The site on this Single Cache domain-containing protein from the Telluria group mixes aromatic and aliphatic side chains with charged loops and exposed backbone. A helical minibinder has to cover the greasy surface without burying polar groups that are left with no partner. All structures and outcomes here are computed predictions; none comes from an assay.

Target sequence: MLIFLAAALFSLGAAASGHGTPADALTLINKTAAHMVDQGAEKTFFEASNPKGRFIYRDLYIVIYDRHGKVMAHGAIPRLVGLNVYDYRDEDDKYFVREILDKASKGQQGPVDYKWVHPLTRQMQAKSAWFRQVGQYVITCGTYK

Starting binder, 63 residues: MSEKEYDEFELQELKPILIAFKKAGESNEEDKKILKDIIQELAREFNDKEFIEELYKVFFDDD

Predicted complex (target, then binder):
Amino acid sequence: MLIFLAAALFSLGAAASGHGTPADALTLINKTAAHMVDQGAEKTFFEASNPKGRFIYRDLYIVIYDRHGKVMAHGAIPRLVGLNVYDYRDEDDKYFVREILDKASKGQQGPVDYKWVHPLTRQMQAKSAWFRQVGQYVITCGTYK
Amino acid sequence: MSEKEYDEFELQELKPILIAFKKAGESNEEDKKILKDIIQELAREFNDKEFIEELYKVFFDDD
Repeated sequence: MLIFLAAALFSLGAAASGHGTPADALTLINKTAAHMVDQGAEKTFFEASNPKGRFIYRDLYIVIYDRHGKVMAHGAIPRLVGLNVYDYRDEDDKYFVREILDKASKGQQGPVDYKWVHPLTRQMQAKSAWFRQVGQYVITCGTYK
Repeated sequence: MSEKEYDEFELQELKPILIAFKKAGESNEEDKKILKDIIQELAREFNDKEFIEELYKVFFDDD
């Protein structure tokens, strides 16, 4: 609990404008989860994979995985749907998708921290994945620190 | 019609995904097809030649 609160405080302090916060990410995840419960998985995959859809907020977008690491929805790059990212590793060789799936199955909602090279600055940036399991799917949203 | 049809920040996340695919061994043929098709689509529609060349280099260069 305290670690998550500290991470949220850091994110709020750093993201003065334009960036979604951890609280924003959890809100977006809960909105998506509610849609999935009410409208079903396939309609939710379609809407979450719309870059101009209702599950976009500032720089935040939704990525949904099945339990095997297959991308079922991707709000930024819909063409990525169908990839199996279970074996993908971050810059520190962390299997961040496996950790997300494992923690989500235990009812946790994040964060899972991982390191990504920013393509424009070419510098290592820390990202945090926030998530929630709904049935056989894990709804995720990433924030930059 | 704008030269910036794509959100450049969101598309820049494609590069680390390509790197992660190569790091995983490139053995998943369905992933390879999906990623190749994306790069080819961007090459036809995106007008930033340097970005496209960078993606080709990442995807097609051997480790």

Each candidate is built on the reference, the best design so far, and compared with it. All swaps are in the binder.

## Candidate 1

Q12T/P16S/E41D changes three contacts: Q12 and P16, in helix 1, rest on target P119 and W116 respectively, while E41 in helix 2 pairs with target R79. With these swaps, the binder is predicted to bind about as before, so the starting design remains the reference.

The pose shifts. T12 spreads over target V117, H118 and P119, S16 hydrogen-bonds to the V117 backbone, and D41 keeps the salt bridge. Binder E13 loses its hydrogen bond to target Y144, and gains and losses may simply cancel.

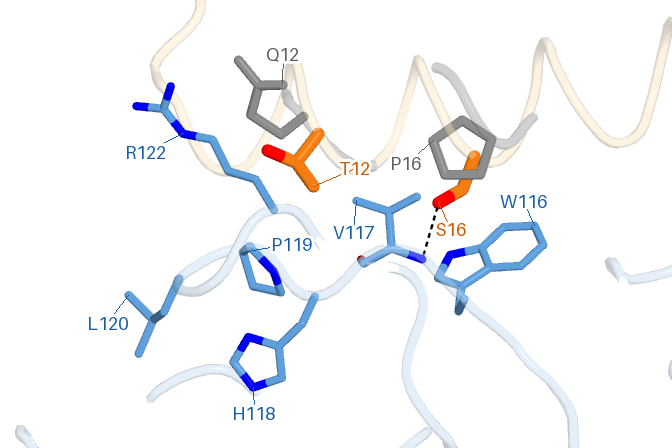
Q12T and P16S beside target W116, V117, H118 and P119, with old side chains gray, new ones orange and target residues blue. The close-ups each come from a single predicted structure, whose polar contacts are dashed; the description keeps to bonds found in a majority of the models.

## Candidate 2

L35I alters a helix 2 leucine that lies against target L83. Carrying it, the binder is predicted to bind far more weakly than the reference, and the swap is dropped.

No reliable pose emerges. Isoleucine is just as greasy but branches next to the backbone, so shape may matter here.

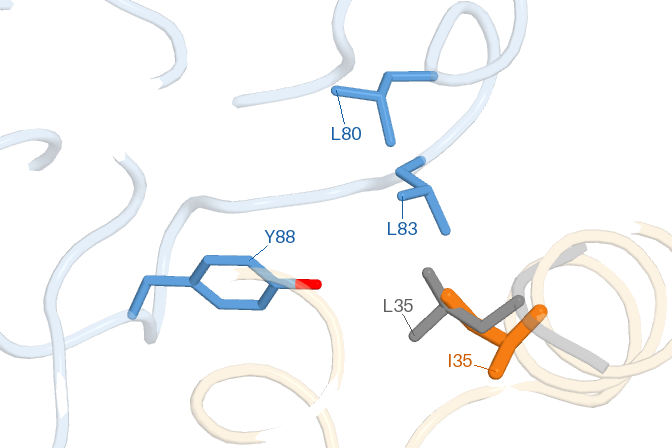
L35I near target L80, L83 and Y88.

## Candidate 3

Q12L/L35W replaces the glutamine on target P119 and the leucine on target L83. Introduced together, the swaps severely impair predicted binding and are discarded.

Again the complex cannot be modelled with confidence. Tryptophan may be too bulky for a position that seems particular about shape, although Q12L could contribute.

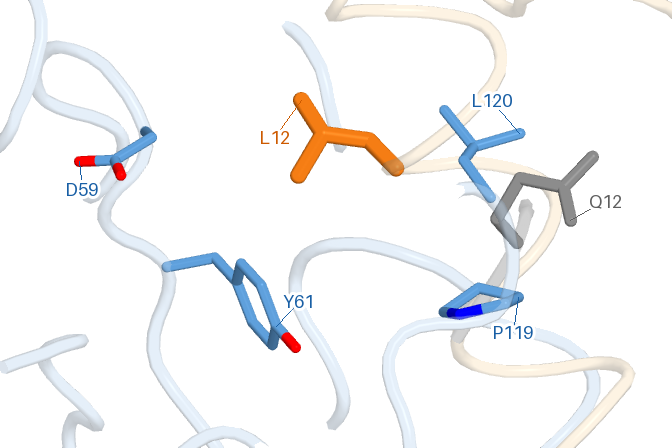
Q12L, laid onto the earlier design's pose, near target D59, Y61, P119 and L120.

## Candidate 4

In E13K/D31N/E54N, E13 in helix 1 starts out hydrogen-bonded to target Y61 and Y144 and paired with K127. D31 in helix 2 touches target L83 and hydrogen-bonds to Y88 and the N84 backbone, while E54 in helix 3 has no lasting contact. With these swaps, the binder is expected to bind far less avidly, and the reference stands.

There is no dependable pose to inspect. Putting a lysine opposite target K127, in place of a hydrogen-bond acceptor, is a plausible cause, but the swaps are not separated.

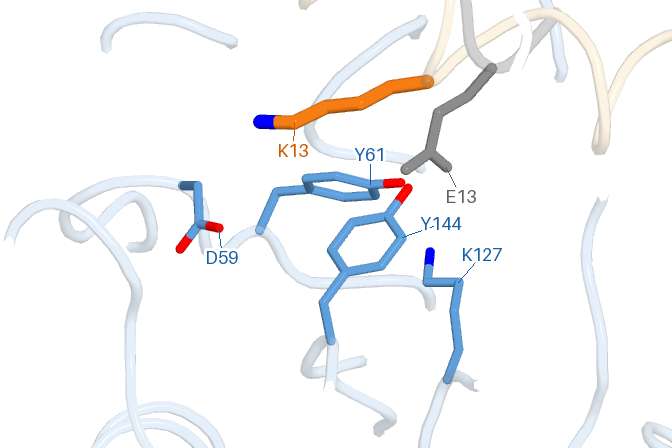
E13K, laid onto the earlier design's pose, near target D59, Y61, K127 and Y144.

## Candidate 5

P16S alone removes the helix 1 proline that leans on target W116. Carrying it, the binder is improved in predicted binding and becomes the reference.

S16 still meets W116, but the pose moves: binder F9 settles on target A76 and I77, and binder Y6 hydrogen-bonds to the A76 backbone. Hydrogen bonds from binder E13 to target Y144 and from binder D31 to target Y88 disappear. Serine restores the backbone NH that proline lacks, which may let the helix seat better.

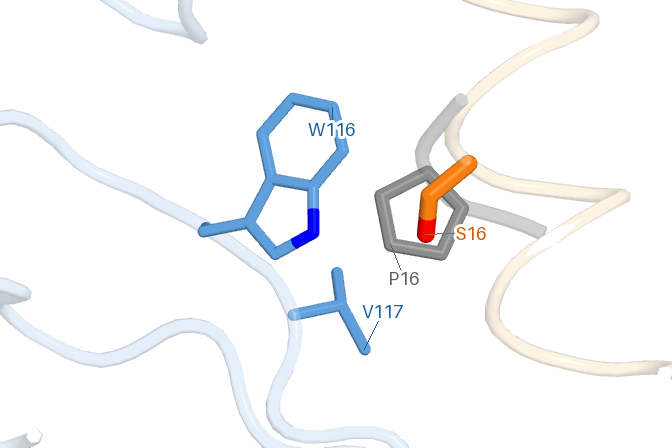
P16S beside target W116 and V117.

## Candidate 6

F9A removes a helix 1 ring that touches target A76, I77, P119 and L120. In this binder, the swap is expected to impair binding, so F9 stays.

Alanine reaches only P119, and the hydrogen bond from binder Y6 is lost too. The ring probably earns its place by spanning two nonpolar patches.

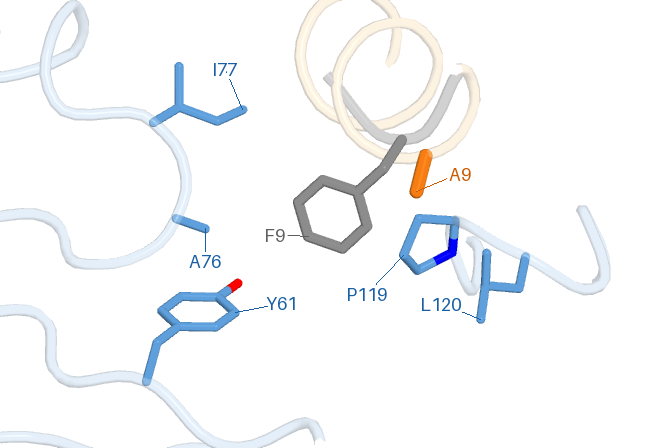
F9A among target Y61, A76, I77, P119 and L120.

## Candidate 7

K23R/E26V/D31N involves K23 in helix 1, which engages target R89, the D90 backbone and D93; E26, a loop residue with no regular partner; and D31, on target L83 and N84. With these swaps, the binder is predicted to bind much less avidly, and none is kept.

R23 exchanges the lysine's network for a salt bridge to target E91, V26 finds no partner, and N31 keeps the aspartate's contacts. Binder F9 also leaves target A76 and I77. Weakened anchoring at both ends of helix 1 could explain the loss, without showing which swap causes it.

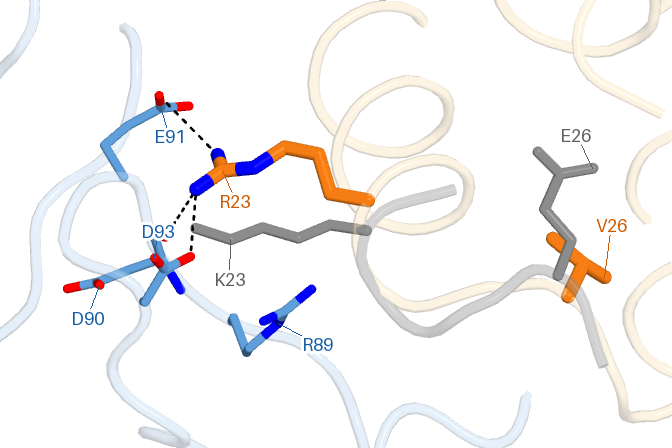
K23R and E26V with target R89, D90, E91 and D93.

## Candidate 8

Q12T/L42F changes Q12, now against target V117 and P119, and L42 in helix 2, against target R79. Carrying both, the binder is predicted to outperform the reference and replaces it.

T12 adds target H118 and R122, F42 lies on target I77, and binder E8 gains a salt bridge to R122. A compact threonine and a broad ring may each fit their surfaces more closely, but the credit belongs to the pair.

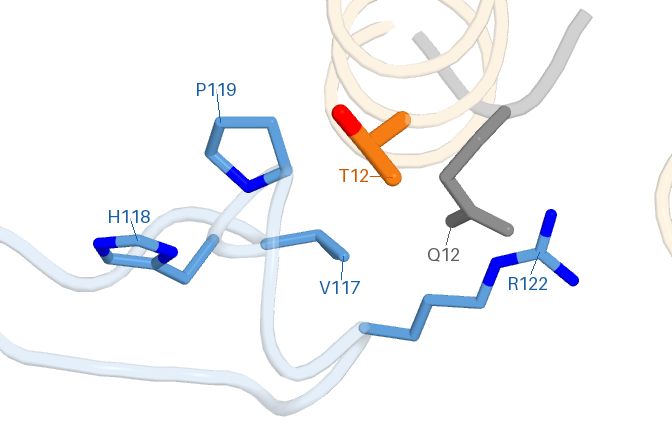
Q12T beside target V117, H118, P119 and R122.

## Candidate 9

E8N neutralizes the helix 1 glutamate paired with target R122. The swap has no clear effect on predicted binding and is not adopted.

N8 only grazes R122, and the hydrogen bond between binder D31 and target Y88 also lapses. The salt bridge seems to be worth little, perhaps because water competes for both charges.

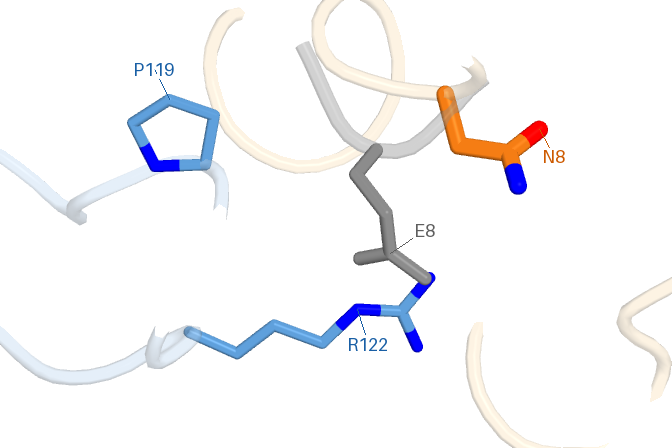
E8N near target P119 and R122.

## Candidate 10

E10L/I17V/A24S runs along helix 1, where E10 touches target I77, I17 touches L80 and W116, and A24 touches D87 and Y88. With these swaps, the binder is predicted to bind more avidly, and it becomes the reference.

V17 and S24 keep the same partners, and L10 merely brushes target A76 and I77. Binder F9 gains target Y61, and binder I19 gains target M124. Removing a charge beside I77 or trimming position 17 may let the helix settle, though no swap is isolated.

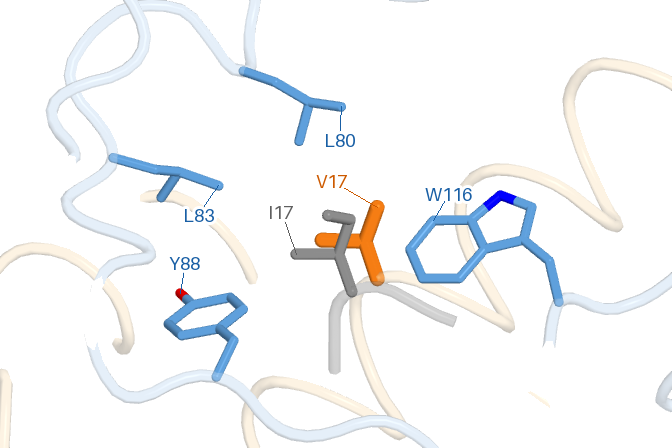
I17V among target L80, L83, Y88 and W116.

## Candidate 11

L10M/A20E/F21Y alters L10, in marginal contact with target A76 and I77, and two helix 1 residues, A20 and F21, that rest on target Y88. Carrying these swaps, the binder is impaired in predicted binding, and the reference holds.

M10 meets I77, Y21 stays on Y88, and E20 extends to target R89, F96 and W116. The extra contact may come at the price of pushing a carboxylate among aromatic rings.

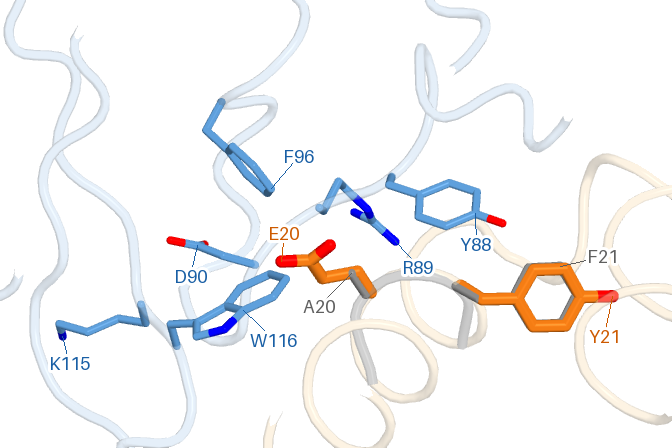
A20E and F21Y near target Y88, R89, F96 and W116.

## Candidate 12

K23R alone replaces the lysine that lies along target R89, E91 and D93, hydrogen-bonding to the first two and forming a salt bridge with the last. The swap leaves predicted binding essentially unchanged, and K23 is retained.

Arginine reproduces the hydrogen bonds and the salt bridge. Either long cation appears to suit this acidic loop, so K23R by itself is an unlikely explanation for candidate 7, although the background differs.

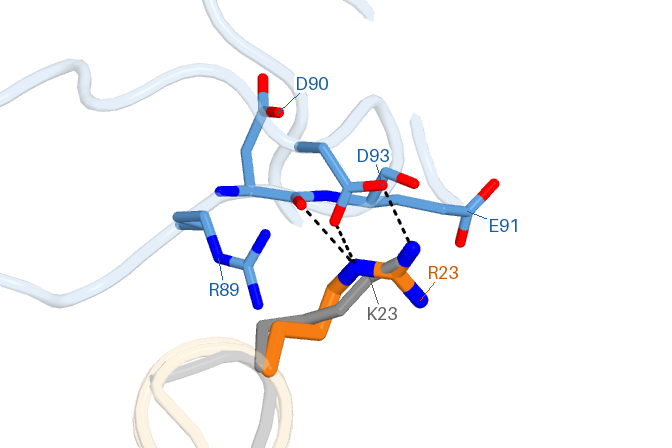
K23R beside target R89, D90, E91 and D93.

## Candidate 13

F21Y/K23R combines swaps at the ring on target Y88 and the lysine on the target's R89 to D93 loop. With both, the binder is expected to bind much as before, so the reference is unchanged.

Both residues keep their main partners, and binder A20 picks up target F96. Ring and charge are conserved, which is probably what counts.

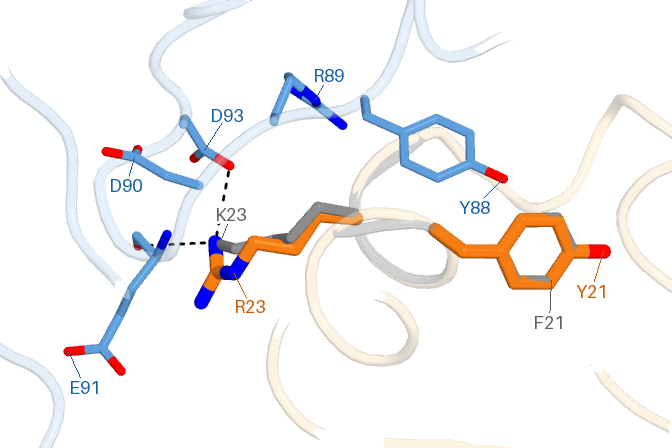
F21Y and K23R beside target Y88, R89, E91 and D93.

## Candidate 14

I38H changes a helix 2 isoleucine nestled against target R79 and L80. Carrying it, the binder is greatly impaired in predicted binding, and I38 stays.

Histidine keeps R79 but loses L80, and binder F42 comes off target I77. A flat, polar ring seems a poor substitute in this hydrophobic cluster.

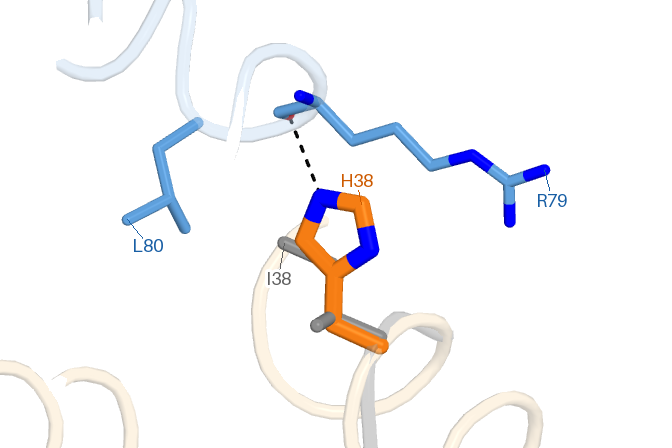
I38H against target R79 and L80.

## Candidate 15

E5K/K15A changes two helix 1 residues: E5 has no persistent target contact, and K15 lies on target V117. Together the swaps are predicted to weaken binding and are set aside.

Neither new residue holds a contact. Losing the lysine's hydrocarbon stem from V117 may be the cost, but the charge reversal at position 5 could also matter.

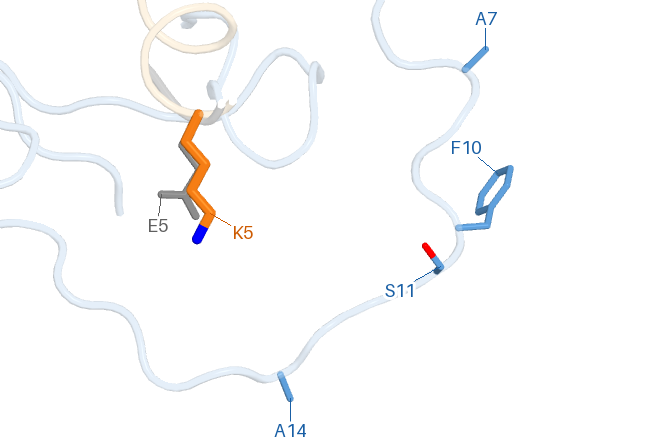
E5K with target A7, F10, S11 and A14.

## Candidate 16

F21Y alone adds a hydroxyl to the ring on target Y88. With it, the binder is predicted to bind about as it did before, and F21 is kept.

Tyrosine makes the same contact and gains no hydrogen bond to the target. This suggests that the loss in candidate 11 comes from A20E, L10M or their combination.

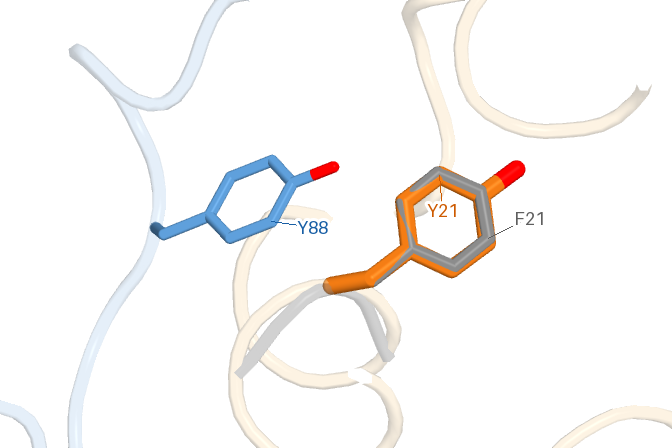
F21Y against target Y88.

## Candidate 17

D31N alone neutralizes the aspartate that touches target L83 and hydrogen-bonds to Y88 and the N84 backbone. Carrying it, the binder is predicted to be weaker than the reference, so D31 stays.

N31 keeps L83 and N84 but loses Y88. That bond lapses in candidates 5 and 9 without a net penalty, so the carboxylate's charge or stronger acceptor character may matter more broadly. D31N may also contribute to the losses in candidates 4 and 7.

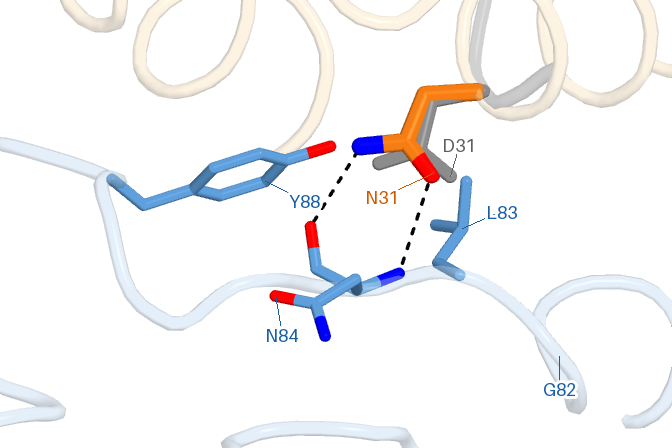
D31N near target G82, L83, N84 and Y88.

## The resulting interface

The best design is candidate 10, carrying E10L/Q12T/P16S/I17V/A24S/L42F. It has a confidently modelled interface and is predicted to bind far better than the start.

Final binder: MSEKEYDEFLLTELKSVLIAFKKSGESNEEDKKILKDIIQEFAREFNDKEFIEELYKVFFDDD

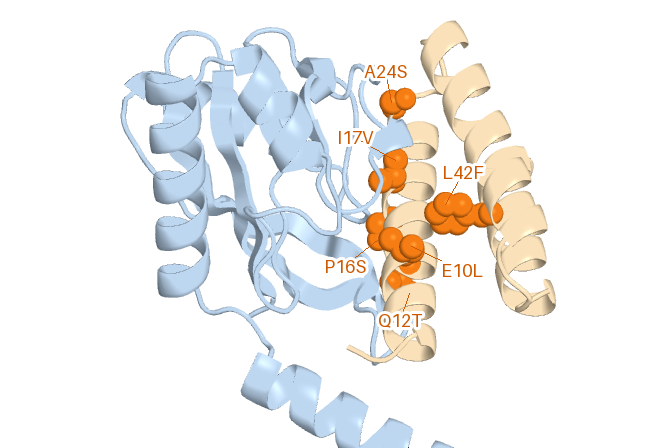
The whole final complex, with the target pale blue, the binder pale orange and side chains that differ from the start as orange spheres.

Along helix 1, the predictions favor a large ring at binder position 9, over target Y61, A76 and P119, and serine rather than proline at 16, against W116. Position 21 accepts either phenylalanine or tyrosine on target Y88. On helix 2 they favor leucine at 35 on target L83 and isoleucine at 38 on R79 and L80. L10, T12, V17, S24 and F42 are supported only as members of groups.

The favored polar anchors are aspartate at 31, by target N84 and Y88, and lysine or arginine at 23, by target D93. Binder E13, hydrogen-bonded to target Y61, H74 and W116, is also worth preserving, whereas the salt bridge from binder E8 appears dispensable.

The clearest things to avoid are alanine at 9, asparagine at 31, isoleucine at 35 and histidine at 38. On evidence from combined swaps, the predictions also caution against lysine at 13, alanine at 15, glutamate at 20 and tryptophan at 35.